# Mutating an antibody Fv against a bacterial Imm33 domain-containing protein

Target, a bacterial immunity protein Imm33 domain-containing protein: MNKKFKLSADEIGPVATGFGSCFASDHITVEGRKVGFMYREAPDNELDSGWRFLSGLETQEYLDNPDHLSIYDVNTIANYDASIAKHLTASVGSAFAKAENGEFIEEAAPSDPDA

Starting Fv, numbered sequentially along each chain: VH: EVQLVESGGGLVQPGGSLRLSCAASGFSIKYNGMNWVRQAPGKGLEWVGEIEFSLINPTTHYAESVKGRFTISRDDSKNSLYLQMNSLKTEDTAVYYCARDPGFRSFRRRKKPRAVPWGQGTTVTVSS VL: DIVMTQTPLSLSVTPGQPASISCKSSQSLLIDSGLTRLNWVLQKPGQSPQRLIYEVSNRYSGVPDRFSGSGSGTDFTLKISRVEAEDVGVYYCMQTRSLYTFGQGTKLEIK

This is the structural model for those sequences.
């Protein structure tokens, strides 16, 4: 399936380089929504930062479909929402939700009783 | 270590009200869908309602038999789910269970979620 | 509401023999993403219900591999390849495509 991204490659500049790769939902990169929830889990591999970015409006059914998620450079997502940049050094196990005033507030990360 | 414990059941007259609680441990209810299911004496399982998983605005849904009378809510700080039952009828007599639906999962996790036990249930008896 | 119909309602099986339970839905349980919202639940005597199978055929972790689910659309089957004493109880199919509804249950006994 070919996705039509809101930002072209020449619209991506250096905002938060050097953090590695991440997952993000199509809400951000295809629909152009800002990041509403971000959390850092254990990396899958050496390139993976562990960061996962969501708009916060995704339903469980939406997230259950892996076609709605893709791997990106963290810098790519920072071009869609630069406000993530100041939180990218937070440790594995961190989570942030965007409040009504647009500021990220730290909260307990999702626990996974299946891990 | 994952547990669900229902409480708040009892005997109540028709037309009365009762509030059930479900205390969760070993996981955060904020990141999971949660359900109420009931079982009348000698009968099968009947779904009562849910609070869906949502990162921002979770919604609730109800079986037609309880819509307008029952309200599901949760308190994330107490890690607890509630069922407010109003205008109770004799057909609401049942054991009430709460149950977790796996919601938010790691993108790298397996597709094979663990079967989380339902709670032990709490008994509601509606009778004069 | 989607109606779920189970057959048989009661089943008595010699230990070590297979068992098969049918579940039919009044509407297709297939959703646009290609998933099919059919699940199986077991309630052992004196116990709370426990989940066995999700999305037609996928066992939850810890569920023995003698349990298998199959089917599509509106017709589904749960099979137990070799019934053991611990398998006694009431088996329910459950749809989650539109709200939730359970079948009537199938009581499995050992003879």

All structures and binding effects described here were predicted by computation, and none was measured.

## The heavy-chain CDR-H1 and CDR-H2 loops

The first trial changed heavy Asn32 to Phe and heavy Ser54 to Val. Neither original residue had a steady contact with the target. The predicted verdict was a greatly improved binder, which became the parent. Heavy Phe32 lay against target Pro113, heavy Val54 met target Leu57 and Thr59, and heavy Leu55 and Ile56 gained backbone hydrogen bonds to target Gly56. Added nonpolar packing probably helped, although this trial did not separate the mutations.

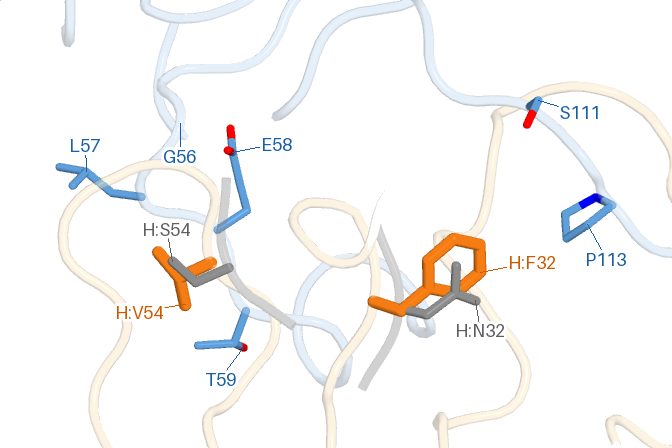
Heavy Ser54 to Val and Asn32 to Phe near target Leu57, Thr59 and Pro113, with old side chains gray, new ones orange and target residues blue. Here and below, any dashes link polar atoms that lie close in one sampled model; a bond that most other predictions lack is treated as absent in the text.

Trial 2 changed heavy Phe53 to Ala. The phenylalanine had rested on target Gln60, and their backbones shared a hydrogen bond. Following this mutation, the complex showed severely impaired predicted binding, and the parent was kept. The variant could not be placed reliably on the target, so a need for the ring's bulk could only be inferred.

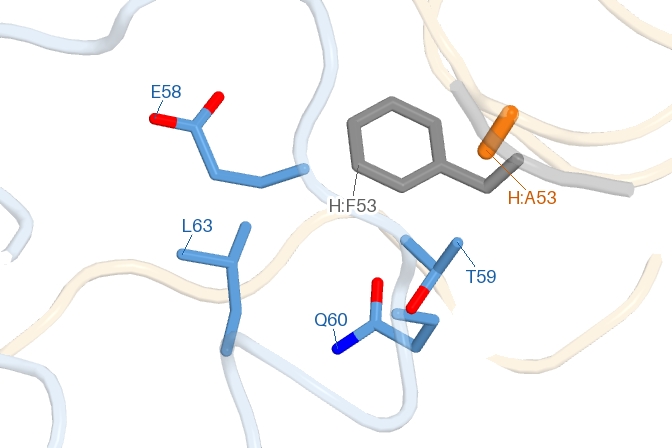
Heavy Phe53 to Ala near target Gln60 and Leu63.

Trial 3 changed heavy Val54, which touched target Leu57 and Thr59, to Ala. Once alanine was in place, the Fv was predicted to bind more loosely, so valine stayed. Heavy Ala54 made no lasting contact, and the backbone bond from heavy Leu55 to target Gly56 disappeared. A methyl group was probably too short to reach this patch.

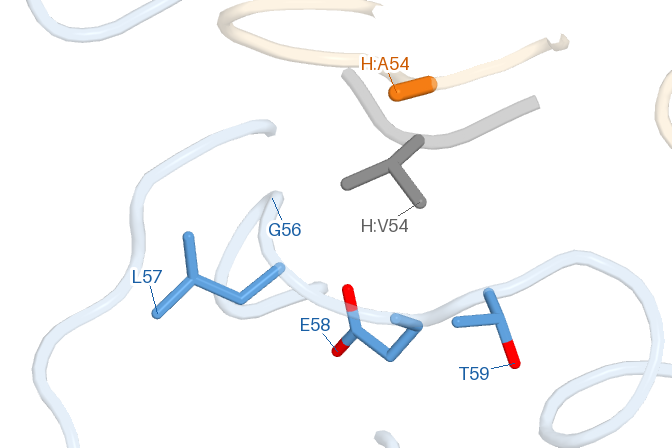
Heavy Val54 to Ala near target Gly56, Leu57 and Thr59.

## Aromatic residues around target Pro110

Trial 4 changed heavy Phe104 to Gln. This CDR-H3 ring had sat among target Tyr39, Leu54, Leu63 and Pro110. The computed verdict was a greatly impaired binder, and the parent stood. The glutamine touched target Gln60 and Leu63 but left the rest of the patch, suggesting that a polar amide was a poor substitute on this largely hydrophobic surface.

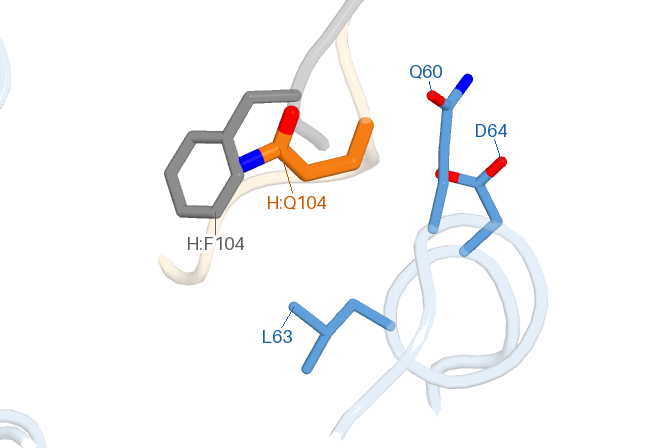
Heavy Phe104 to Gln near target Gln60, Leu63 and Asp64, with the parent overlaid on the new pose.

Trial 5 changed heavy Tyr31 to Val. The tyrosine had packed against target Phe37, Ala109 and Pro110 and hydrogen-bonded to target Glu107 and the Ala108 backbone. Following the mutation, predicted binding fell sharply, and tyrosine was retained. Of these partners, valine kept only Pro110, presumably because it had neither the ring's reach nor its hydroxyl.

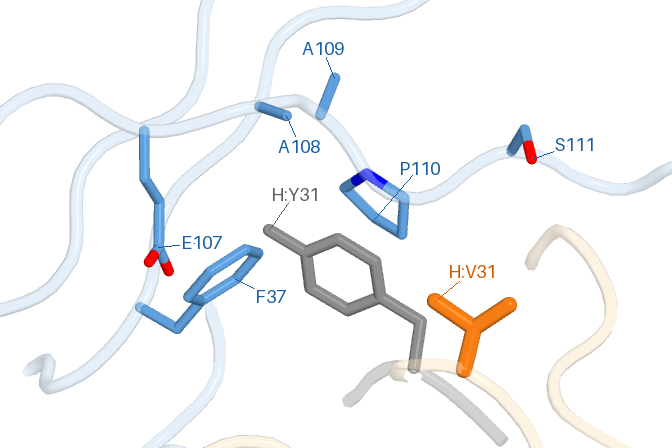
Heavy Tyr31 to Val near target Phe37, Glu107 and Pro110.

## The target's Leu57 loop and C-terminal tail

Trial 6 changed heavy Val54 to Ile and heavy Arg100 to Lys. The valine had contacted target Leu57 and Thr59, while the arginine only grazed target Pro113 and Asp114. With both in place, the Fv was expected to bind more loosely, and neither was kept. Isoleucine had the same partners as valine, and lysine still brushed Pro113. A salt bridge from heavy Arg110 to target Asp112 was lost, as in trials 3 to 5, but the contacts did not identify which mutation was responsible.

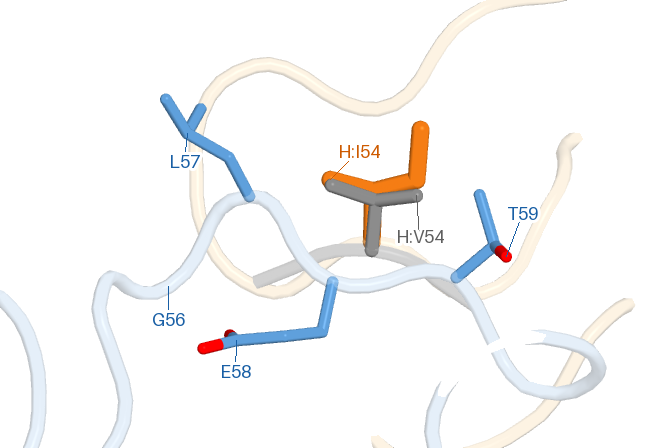
Heavy Val54 to Ile near target Leu57 and Thr59.

Trial 7 changed heavy Ser28, which had no stable target contact, to Ile. The predicted verdict was an improved binder, and it became the parent. Isoleucine reached target Ala108, probably extending the nonpolar contact along the tail. The heavy Arg110 salt bridge vanished here too, making its loss a weak explanation for the earlier declines.

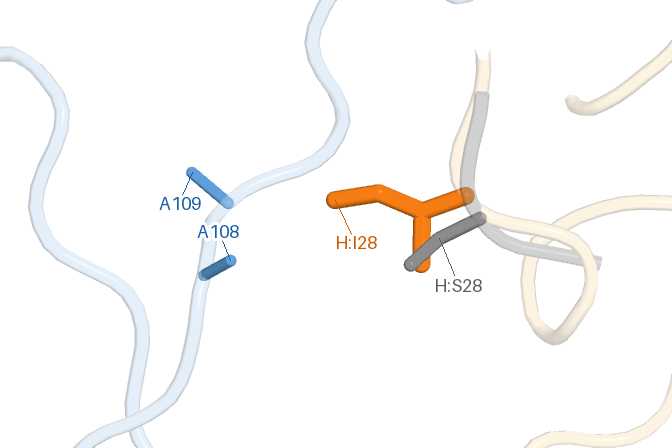
Heavy Ser28 to Ile near target Ala108 and Ala109.

## CDR-H3 and the neighboring loops

Trial 8 combined heavy Leu55 to His, Arg100 to Glu, Phe104 to Ile and Arg109 to Leu. The leucine had touched target Phe37 and Gly56, the phenylalanine occupied its hydrophobic patch, and neither arginine had a steady partner. Following these mutations, modelled binding was greatly impaired, and the parent was kept. The pose shifted, and heavy Ile104 merely skimmed target Gln60 and Asp64. Heavy His55 added a hydrogen bond to target Glu107, heavy Leu109 met target Leu63 and Leu69, and heavy Glu100 remained unengaged. Loss of the ring was a plausible cause, given trial 4, but was not isolated here.

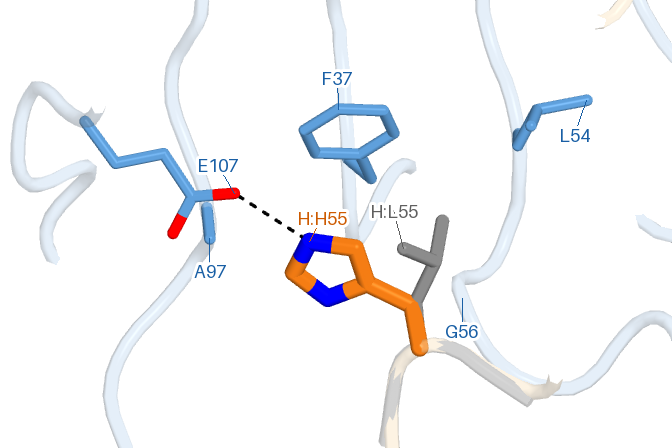
Heavy Leu55 to His near target Phe37, Gly56 and Glu107.

Trial 9 changed heavy Ser106, in marginal contact with target Tyr39, to Arg. Once arginine was present, the Fv was predicted to bind more tightly, and this variant became the parent. The arginine lay against target Phe23 and formed salt bridges with target Glu41 and Asp44. Pairing with these acids may have outweighed both the nearby positive charge of target Arg52 and the withdrawal of heavy Phe104 from target Tyr39, Leu54 and Pro110.

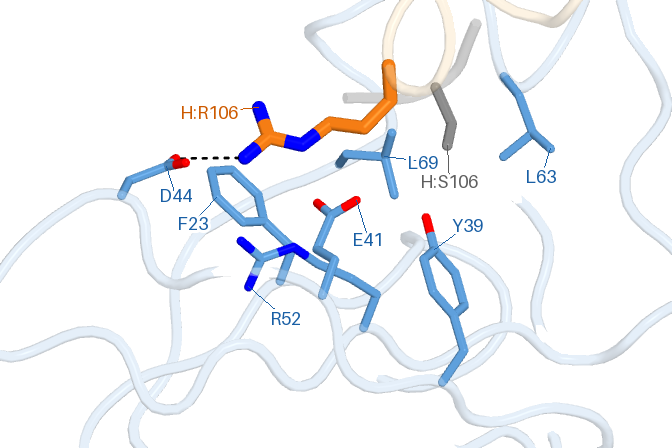
Heavy Ser106 to Arg near target Phe23, Glu41, Asp44 and Arg52.

Trial 10 changed heavy Tyr31 to Asn. The tyrosine still spanned target Phe37 and the stretch from Glu107 to Pro110. The computed verdict was a severely impaired binder, and the parent stood. No dependable pose emerged. Together with the valine result, this suggested that neither a small polar nor a small nonpolar residue could replace tyrosine.

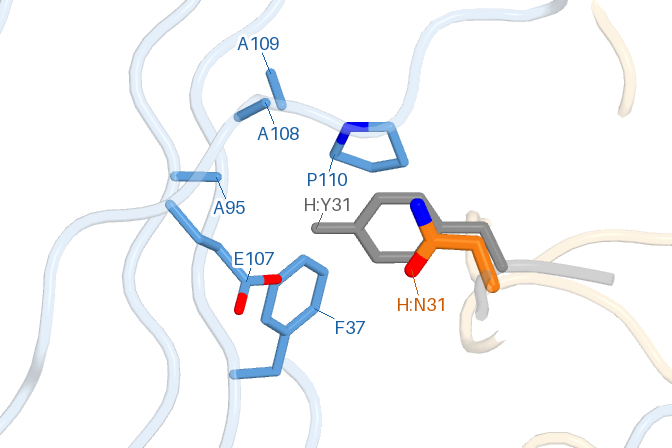
Heavy Tyr31 to Asn near target Phe37, Glu107 and Pro110.

Trial 11 changed heavy Phe107, then resting on target Pro110, to Trp. Following the mutation, predicted binding was essentially unchanged, and phenylalanine stayed. Tryptophan contacted target Phe23, Arg52 and Leu69. Losses elsewhere, including the hydrogen bond from the heavy Gly103 backbone to target Gln60, may have offset that packing.

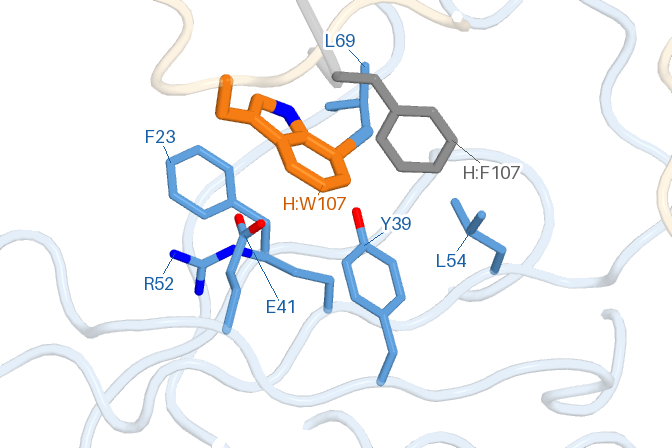
Heavy Phe107 to Trp near target Phe23, Arg52 and Leu69, with the parent overlaid on the new pose.

Trial 12 changed heavy Gly26, which lightly touched target Pro113, to Trp. With tryptophan in place, the Fv was expected to bind more loosely, so glycine was retained. The new ring found no steady partner, while heavy Arg114 lost hydrogen bonds to the target's tail and heavy Arg108 lost a salt bridge to target Asp64. The effect may have been indirect, since glycine permits backbone shapes that larger residues resist.

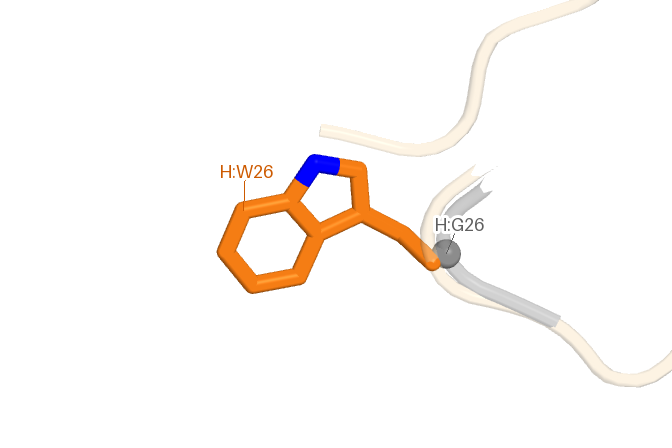
Heavy Gly26 to Trp, with no target residue near enough to be drawn.

Trial 13 combined heavy Val54 to Ala, Gly103 to Thr, Arg106 to Ser and Arg114 to Lys. On the target, the old residues had engaged, respectively, Leu57 and Thr59; Gln60; Phe23, Glu41 and Asp44; and the backbone from Pro113 to Ala115. The predicted verdict was a greatly impaired binder, and the parent was kept. Alanine only brushed target Glu58, as threonine did target Gln60. Serine hydrogen-bonded to target Glu41, and lysine held target Asp114. Trials 3 and 9 suggested that the alanine and serine each contributed to the decline.

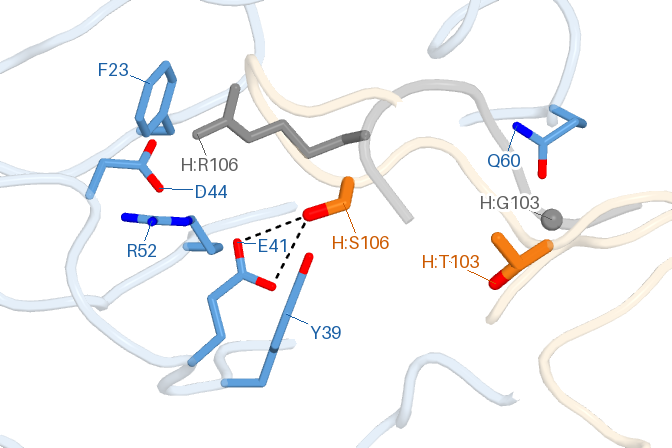
Heavy Arg106 to Ser and Gly103 to Thr near target Glu41, Asp44 and Gln60.

## Target Tyr39 and the Gln60 helix

Trial 14 changed heavy Lys30 to Arg and heavy Arg105 to Leu. Lys30 had formed a salt bridge with target Glu107, and Arg105 had contacted target Asp64 and Pro66. Following these mutations, computed binding was about the same, and the parent stood. Heavy Arg30 preserved the bridge, while heavy Leu105 settled against target Tyr39 and Pro110. This hydrophobic gain may have been balanced by losses, including the contacts of heavy Arg106 with target Phe23 and Asp44.

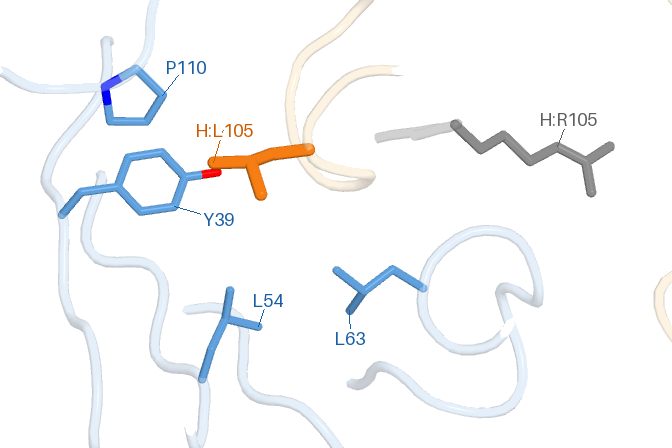
Heavy Arg105 to Leu near target Tyr39 and Pro110, with the parent overlaid on the new pose.

Trial 15 combined heavy Lys30 to Arg and Arg105 to Leu with heavy Val116 to Pro and light Ile31 to Ser. The first pair began with the contacts just described, while the valine and isoleucine only grazed target Asp114 and Glu61, respectively. Once all were in place, the Fv was predicted to bind more tightly, and it became the parent. Light Ser31 hydrogen-bonded to target Glu61, whereas heavy Pro116 remained marginal. Heavy Arg30 kept its bridge, heavy Leu105 touched target Tyr39, Pro110 and Ser111, and heavy Phe104 regained target Leu54 and Pro110, although heavy Arg106 lost its salt bridges. Comparison with trial 14 pointed to the serine's hydroxyl, loop stiffening by proline, or both, possibly acting with the other mutations.

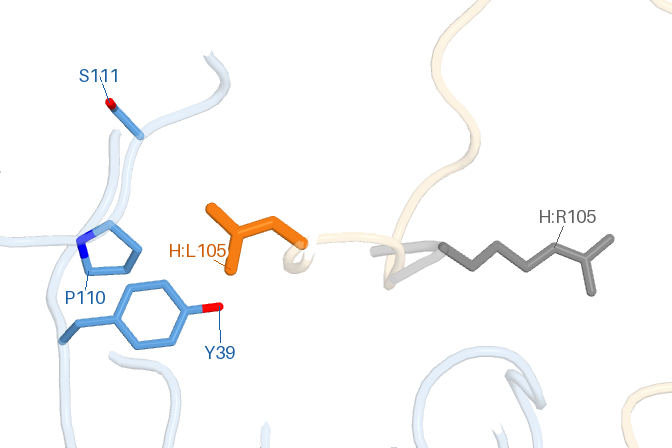
Heavy Arg105 to Leu near target Tyr39, Pro110 and Ser111, with the previous parent overlaid on the new pose.

## The whole interface

The trial 15 variant was best overall, with a confidently modelled interface and far better predicted binding than the start. It carried heavy Ile28, Arg30, Phe32, Val54, Leu105, Arg106 and Pro116, and light Ser31.

Final Fv: VH: EVQLVESGGGLVQPGGSLRLSCAASGFIIRYFGMNWVRQAPGKGLEWVGEIEFVLINPTTHYAESVKGRFTISRDDSKNSLYLQMNSLKTEDTAVYYCARDPGFLRFRRRKKPRAPPWGQGTTVTVSS VL: DIVMTQTPLSLSVTPGQPASISCKSSQSLLSDSGLTRLNWVLQKPGQSPQRLIYEVSNRYSGVPDRFSGSGSGTDFTLKISRVEAEDVGVYYCMQTRSLYTFGQGTKLEIK

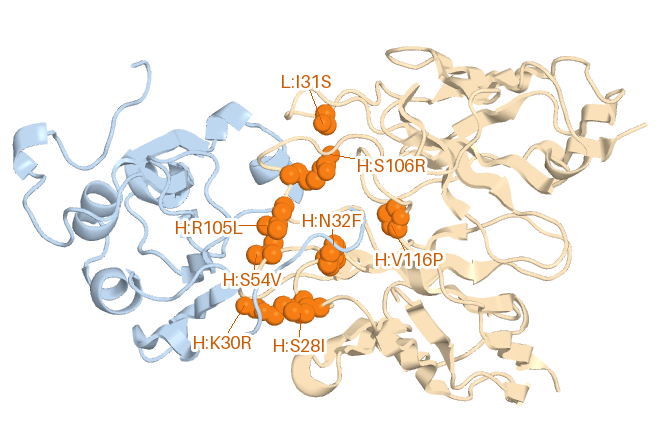
The final complex, with the target pale blue, the binder pale orange and side chains that differ from the start as orange spheres.

The predictions favored an aromatic core: heavy Tyr31 between target Phe37 and the tail, heavy Phe53 against target Gln60, and heavy Phe104 on the hydrophobic patch around target Tyr39. Around it, they favored nonpolar side chains large enough to reach the target, namely heavy Val54 and Ile28 and possibly heavy Phe32, which was never tested alone.

The target's acidic residues were matched in the final model by basic or hydroxyl groups: Glu107 by heavy Arg30, Glu41 and Asp44 by heavy Arg108, and Glu61 by light Ser31, Ser33 and Arg37. Heavy Arg106 was favored when introduced, although its salt bridges did not persist.

The predictions disfavored replacing the core rings with smaller residues, shortening heavy Val54 and putting tryptophan in place of heavy Gly26. A larger ring at heavy position 107 brought no predicted advantage.